Interviewer: The target is a two component regulator propeller from Bacteroidales.

Target sequence: MGEGLSQTSVMSIHQDILGRMWFGTREGITIYDGNNTIVYKPWANGENRGPMKVLYGNECDFIRSNREGDVFFRTDGALMRYDIRKQEFHIVRTNGVRTLSAYKGDIWSVVEDSLFTYDPKGDSLQFRAKTN

Starting minibinder: MRPIPIDVEEVERRASRDYPLEIGFRASLNGREVATAIFRMDRDGDLQATMRFYNVDSDRLKEEIELAIFRKFYREHVSELRELARRR

Predicted complex (target, then binder):
């Protein structure tokens, strides 16, 4: 019985503004809307020169939406944003992301030893404080 | 394009001090149990799950079982999750 056993974790489950469910796993994200299923897997080489149709990393967690409905998540220490209108992934930060959360419609993230908020105008993180 | 006929049923539902919502599923293929899953919501409203697979040696089959469980969870509990979110 021990042979053939395996286990996986679904580390984050989130419902986006369109009512679709996002399931963050160790090897990607599944999105289900009641009819259609979309499975996103990591990009093999990780290289990206523009908007992405694939994930930057493998593990996906801390899936949250901002007030505009864009979906943010961590993947292998990177912070990604899914543009809900364009249906495109963007990399907001490539590494060092420890957490993220949604608070009053804004995305807050701890990156290394500092706290940031996401700024939609610049598609970037804005420094707020050190955490140590 | 032939769907794999995975039967998924909810087999338990619990509430505890640390997990106000806990839902268990069993997945079967041809009458044989191939997986179990537990979905848990903690006190902060964060939802996670763990799945265990039994004698499933194909990554494609694991994905199909996983998807079947996700769809069952969605169909049966999406409205409940919306209601809990509104009360926060």
């Amino acid at each position: 019985m021990g042979e053939g056993l395996s286990q996986t974790s679904v580390m984050s489950i989130h419902q986006d503004i369109l009512g679709r469910m996002w399931f963050g796993t160790r090897e990607g994200i599944t999105i289900y809307d009641g009819n259609n299923t979309i499975v996103y897997k990591p990009w093999a080489n990780g290289e990206n020169r523009g908007p992405m149709k694939v994930l930057y990393g493998n593990e996906c967690d801390f899936i949250r939406s901002n007030r505009e409905g864009d979906v943010f998540f961590r993947t292998d220490g990177a912070l990604m944003r899914y543009d809900i209108r364009k249906q495109e992934f963007h990399i907001v930060r490539t590494n060092g992301v420890r957490t993220l959360s949604a608070y009053k419609g804004d995305i807050w993230s701890v990156v290394e030893d500092s706290l940031f908020t996401y700024d939609p105008k610049g598609d970037s993180l804005q420094f707020r404080a050190k955490t140590n | 394009m032939r769907p794999i006929p995975i039967d998924v049923e909810e087999v338990e539902r619990r509430a505890s001090r640390d997990y106000p919502l806990e839902i268990g599923f069993r997945a079967s293929l041809n009458g044989r149990e191939v997986a179990t899953a537990i979905f848990r919501m903690d006190r902060d409203g964060d939802l996670q799950a763990t799945m265990r697979f039994y004698n499933v040696d194909s990554d494609r089959l694991k994905e199909e079982i996983e998807l079947a469980i996700f769809r069952k969870f969605y169909r049966e509990h999406v409205s409940e999750l919306r209601e809990l979110a509104r009360r926060r």

All structures and outcomes here come from computation, not from experimental measurement.

The first candidate is M51E+F70L. Binder Met51 makes a backbone hydrogen bond with target Thr8, and helix residue Phe70 rests against target Val10, Phe23 and Thr30. Would it be predicted to hold on more firmly?

Designer: No, less firmly. The binder adopts another pose, with Glu51 forming a salt bridge to target Lys104 and Leu70 against target Tyr103 and Trp108. Together, the mutations seem to unsettle the original interface.

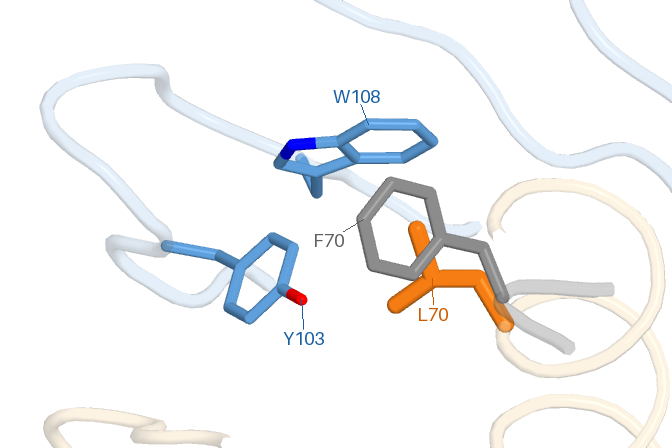
F70L by target Tyr103 and Trp108, with the old binder overlaid on the new pose: old side chain gray, new orange, target residues blue. Each close-up shows one of several predicted models, with close polar atoms joined by dashes; the discussion ignores those that don't recur across predictions.

Interviewer: Strand residue Leu47 touches target Ile13 and pairs with its backbone. Does L47M enhance predicted binding?

Designer: Yes, and it becomes the current lead. Met47 keeps both interactions, while binder Phe70 adds target Thr25. Flexible methionine may let the surfaces settle closer.

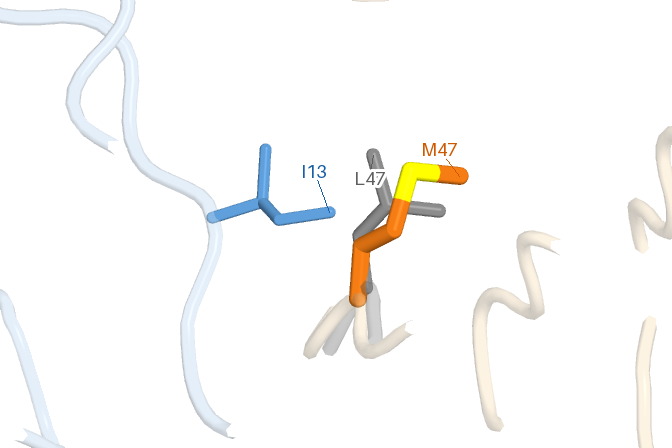
L47M beside target Ile13.

Interviewer: Helix residue Arg71 lies against target Tyr32 and hydrogen-bonds to Thr37. True or false: R71K strengthens predicted binding.

Designer: False; it is essentially unchanged, so Arg71 stays. Lys71 keeps Tyr32 but loses the hydrogen bond, which appears dispensable. Binder Ala49 also switches backbone partner from target Val10 to Met11.

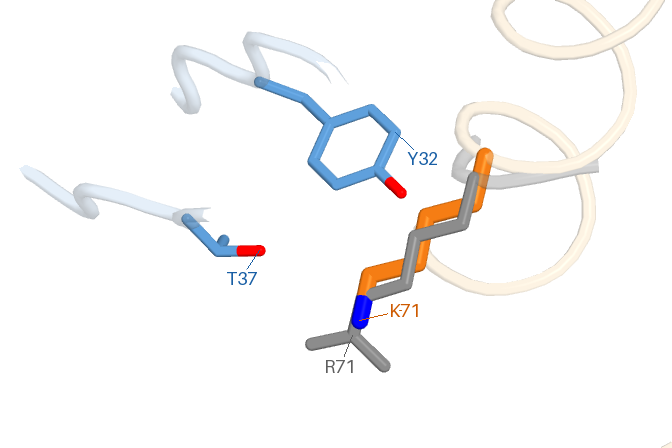
R71K with target Tyr32 and Thr37.

Interviewer: Phe70 now contacts target Val10, Phe23, Thr25 and Thr30. Would F70L alone give a firmer modelled grip?

Designer: No, a far weaker one. Leu70 retains only Phe23 and Thr30, probably because the short, branched side chain cannot span this surface.

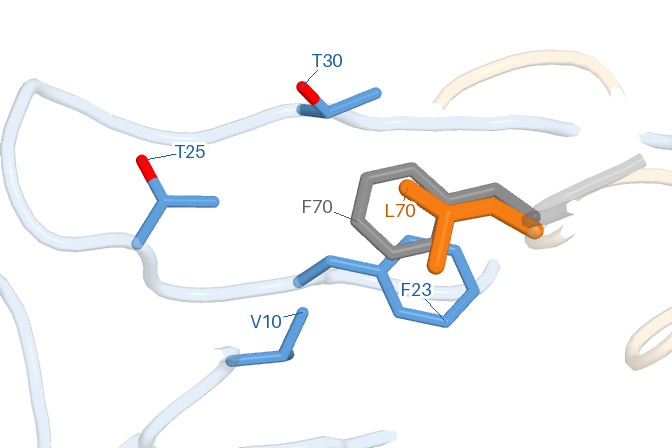
F70L with target Val10, Phe23, Thr25 and Thr30.

Interviewer: M51V+R52E+F70M changes that same Phe70, plus two strand residues: Met51, paired with target Thr8, and Arg52, hydrogen-bonded to target Gln7. Is predicted binding enhanced?

Designer: Yes, and all three enter the current lead. The strand pairing slips by one residue: Val51 pairs with target Ser9, and Ala49 with Met11. Glu52 hydrogen-bonds to target Thr8, and Met70 contacts target Met11, Phe23 and Thr30. Valine favors strands and methionine reaches farther than leucine, which may help, but no single mutation can take the credit.

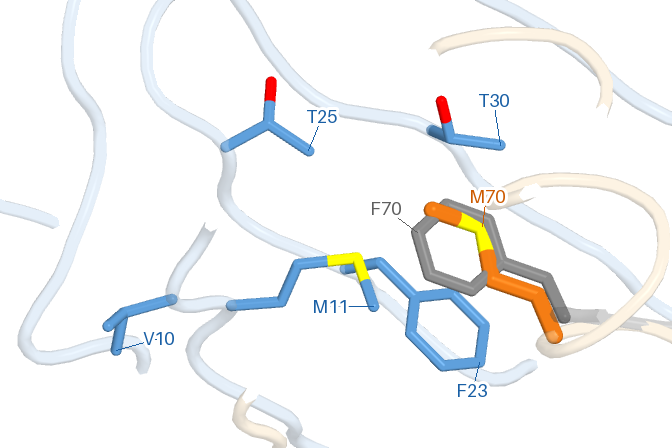
F70M with target Val10, Met11, Phe23, Thr25 and Thr30.

Interviewer: Val51 pairs with target Ser9, and loop residue Asn55 grazes target Gln7. True or false: V51A+N55Y improves modelled binding.

Designer: False; it weakens. Ala51 keeps its pairing and Tyr55 gains a backbone bond to target Leu5, but binder Glu52 and Phe53 lose target Thr8 and Gln7. Alanine's lower strand preference could contribute.

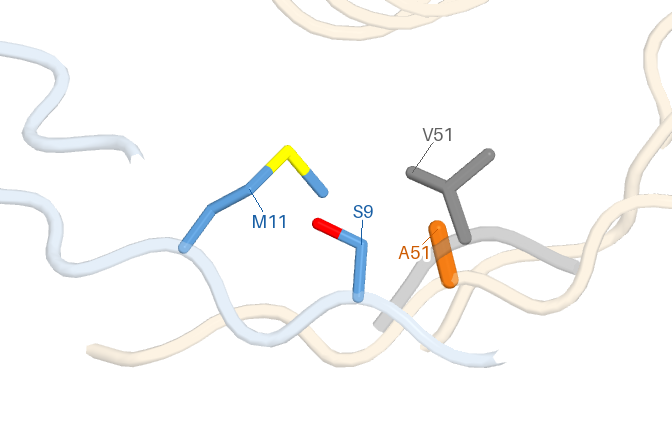
V51A with target Ser9 and Met11.

Interviewer: Strand residue Gln48 leans on target Val10. With Q48N, would the predicted hold be firmer?

Designer: No, far weaker. The pose shifts, Asn48 meets target Met11, and binder Ala49 and Val51 lose their backbone bonds. Asparagine is shorter and less suited to strands, which plausibly disrupts the pairing.

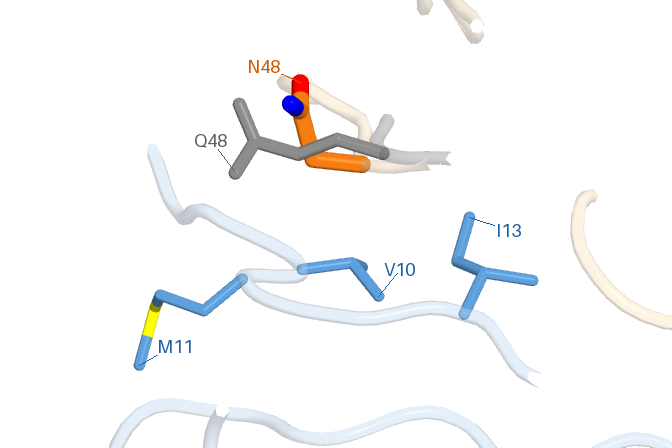
Q48N with target Val10, Met11 and Ile13.

Interviewer: Helix residue Tyr74 nestles against target Met21, Tyr32, Asp33 and Gly34, and hydrogen-bonds to Asp33's backbone. Does Y74F enhance computed binding?

Designer: No, it is greatly diminished, and the placement is too uncertain to describe new contacts. Only a hydroxyl is removed, suggesting that its hydrogen bond anchors the helix.

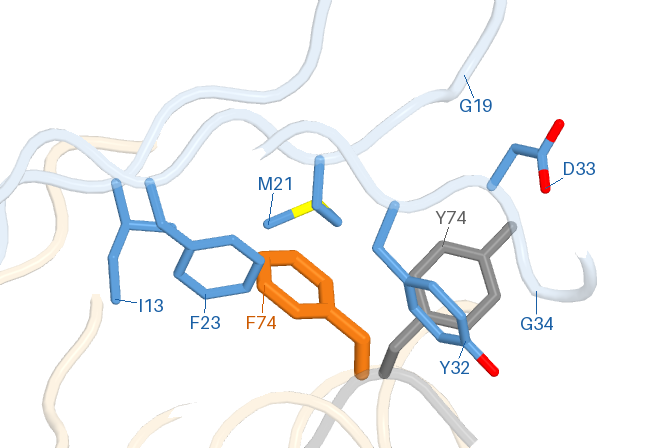
Y74F overlaid on the earlier pose, with target Ile13, Gly19, Met21, Phe23, Tyr32, Asp33 and Gly34.

Interviewer: Strand residue Thr50 brushes target Thr8, Ser9 and Val10; helix residue Leu67 brushes target Thr30 and Thr37. True or false: T50S+L67Y strengthens predicted binding.

Designer: False; it gets weaker. Both replacements make only faint contact, and binder Glu52 and Phe53 again lose their partners. Giving up threonine's branching may loosen the strand, though tyrosine's bulk could also be responsible.

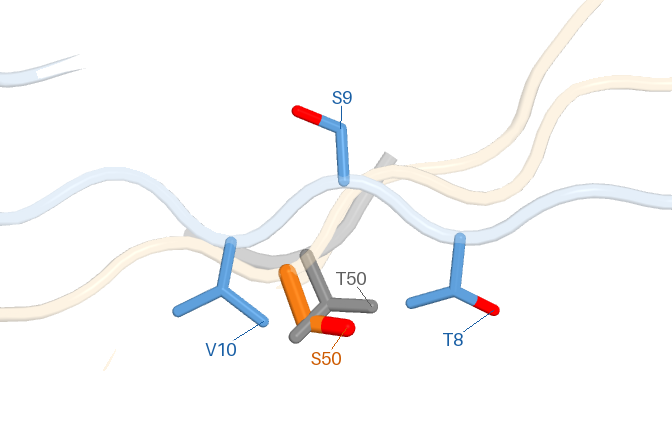
T50S with target Thr8, Ser9 and Val10.

Interviewer: T50V+F73I changes that same Thr50 and helix residue Phe73, which only skims target Met21. Would the modelled binder hold tighter?

Designer: Yes, and this becomes the current lead. Val50 still touches lightly, but Ile73 fits against target Ile13 and Phe23, and binder Met47 adds target His14. Better hydrophobic packing is a likely reason, though neither mutation is tested alone.

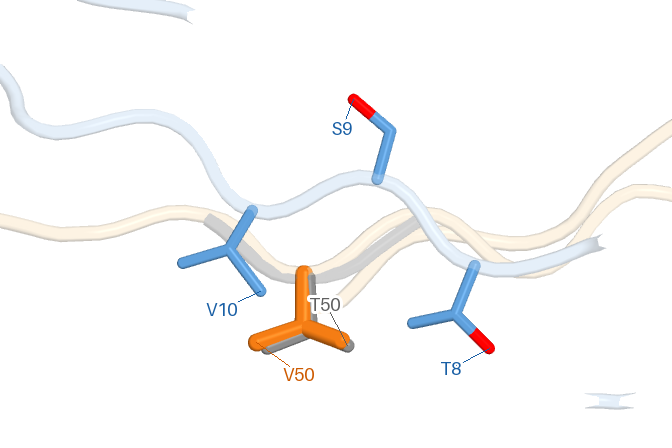
T50V with target Thr8, Ser9 and Val10.

Interviewer: Helix residues Asp59 and Ala85 have no consistent target contact. Is predicted binding enhanced by D59K+A85K?

Designer: No, essentially unaltered, so neither is kept. Lys59 forms a salt bridge with target Glu27, while Lys85 finds no stable partner. An exposed charge pair may barely repay the cost of shedding water.

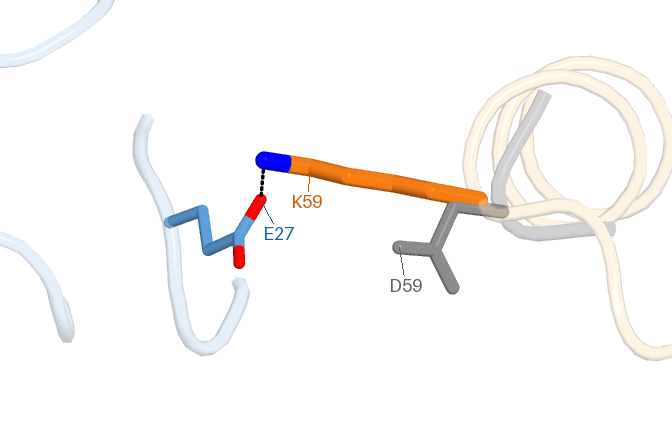
D59K with target Glu27.

Interviewer: Met47 contacts target Ile13 and His14. In the helix, Lys62 grazes target Gln7 and Leu81 has no lasting contact. True or false: M47F+K62A+L81F improves computed binding.

Designer: False; it is much weaker. Phe47 loses His14, Ala62 only skims target Arg26, and Phe81 reaches target Ile13 and Met21. Binder Ile73 loses target Phe23, so two added rings may crowd the area around Ile13.

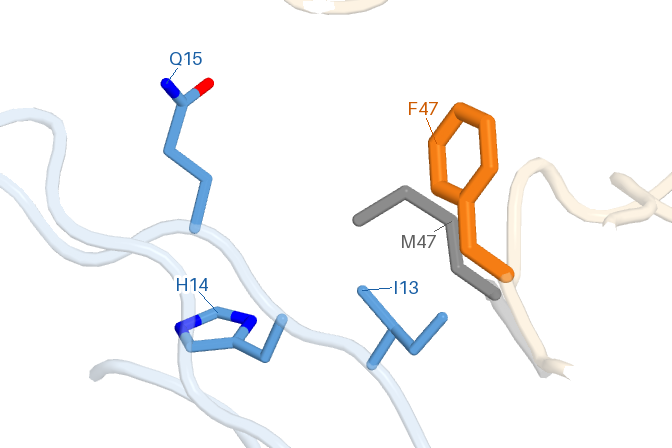
M47F with target Ile13, His14 and Gln15.

Interviewer: Arg71 now just rests on target Tyr32. Would R71N be expected to grip more firmly?

Designer: No, less firmly. Asn71 still touches Tyr32, so the contacts don't explain it. Since lysine is tolerated, a long, positive side chain may suit that aromatic ring; asparagine is also a poorer helix former.

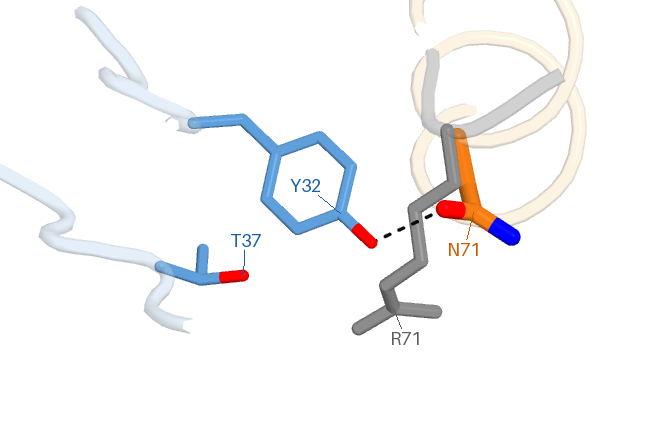
R71N with target Tyr32 and Thr37.

Interviewer: Val51 pairs with target Ser9, and Met70 contacts target Met11, Phe23 and Thr30. Does V51I+M70F enhance predicted binding?

Designer: No, it is diminished. Those contacts persist and Ile51 adds Met11, but binder Gln48 loses target Val10. Two bulkier residues may be too much around Met11, although the contacts give no clear answer.

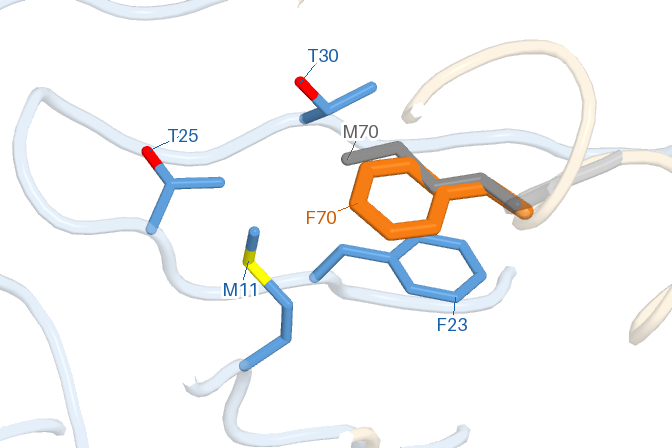
M70F with target Met11, Phe23, Thr25 and Thr30.

Interviewer: Helix residue Arg75 makes glancing contact with target Tyr32. True or false: R75Y strengthens modelled binding.

Designer: False; it is essentially unchanged, and Arg75 stays. Tyr75 finds no consistent partner, suggesting this position contributes little.

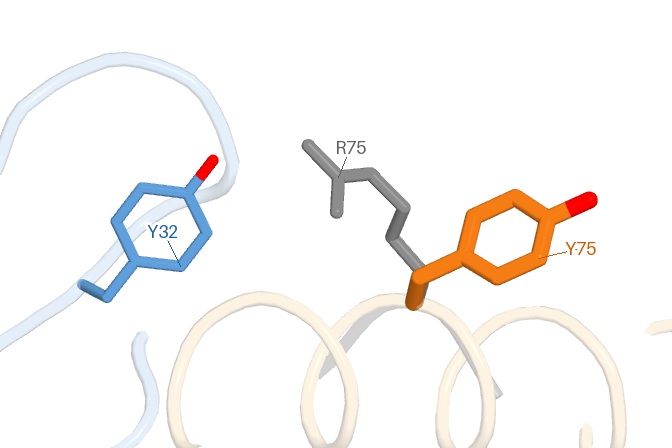
R75Y near target Tyr32.

Interviewer: Val50 brushes target Thr8 through Val10, Val51 pairs with target Ser9, and Arg71 lies on target Tyr32. Would V50I+V51S+R71E tighten the predicted hold?

Designer: No, it loosens greatly. Ile50 touches only lightly, Ser51 loses the backbone bond, and binder Gln48 and Glu52 lose their partners. Glu71 keeps Tyr32 despite the reversed charge. A frayed strand is a plausible cause, but the three effects cannot be separated.

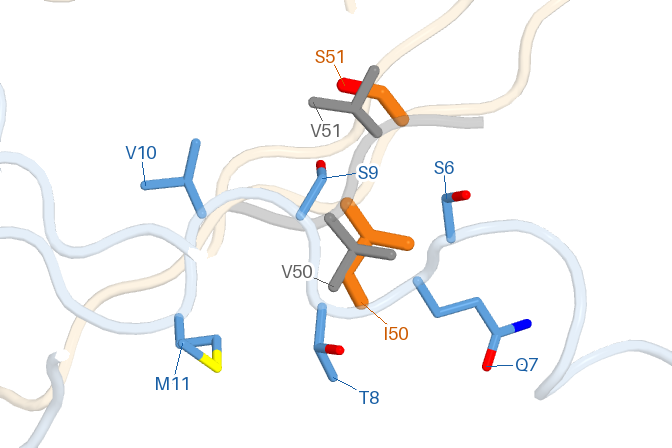
V51S and V50I with target Ser6, Gln7, Thr8, Ser9, Val10 and Met11.

Interviewer: Helix residue Arg82 just reaches target Gly19. Is computed binding enhanced by R82H?

Designer: No, essentially unaltered, so it is not kept. His82 has no stable contact, and there was probably little to lose.

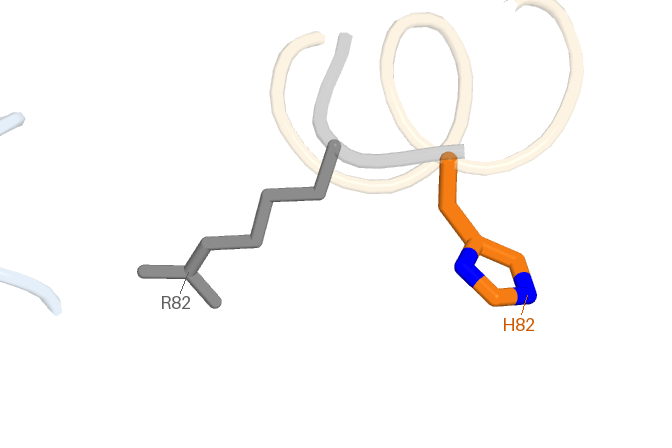
R82H with the old binder overlaid on the new pose and no target residue close enough to draw.

Interviewer: Which design comes out best overall?

Designer: The one carrying L47M+T50V+M51V+R52E+F70M+F73I. It is predicted to bind far better than the start, with a confidently modelled interface.

Its sequence is: MRPIPIDVEEVERRASRDYPLEIGFRASLNGREVATAIFRMDRDGDMQAVVEFYNVDSDRLKEEIELAIMRKIYREHVSELRELARRR

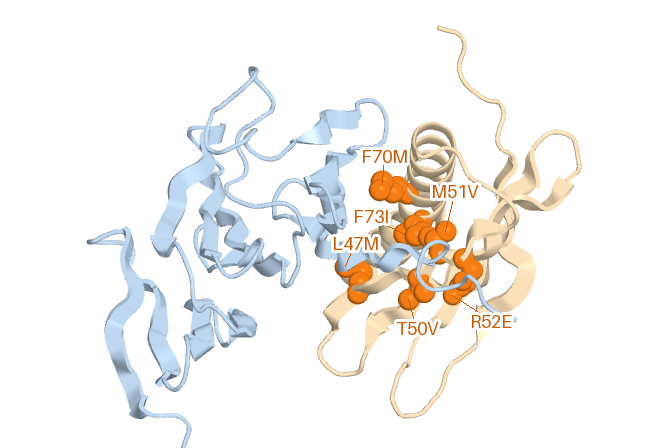
The final complex, target pale blue and binder pale orange, with side chains that differ from the start as orange spheres.

Interviewer: What does this target want from a binder?

Designer: The predictions favor a strand paired with the target's own, with a helix covering the neighboring hydrophobic surface. Binder Met47, Ala49, Val51 and Phe53 make backbone bonds to target Ile13, Met11, Ser9 and Gln7. That strand does best with flexible methionine at 47, glutamine at 48, valines at 50 and 51, and Glu52 bonding to target Thr8, while binder Asp46 forms a salt bridge with target Arg64.

On the helix, they favor Met70 and Ile73 against target Phe23, a long, positive residue at 71 over target Tyr32, and Tyr74 with its hydroxyl available for target Asp33's backbone.

They argue against asparagine at 48 or 71, leucine at 70 and phenylalanine at 74. From combined mutations only, they also caution against small residues at 50 and 51 and extra bulk around target Met11 and Ile13. The changes at peripheral binder positions 59, 75, 82 and 85 bring no predicted gain.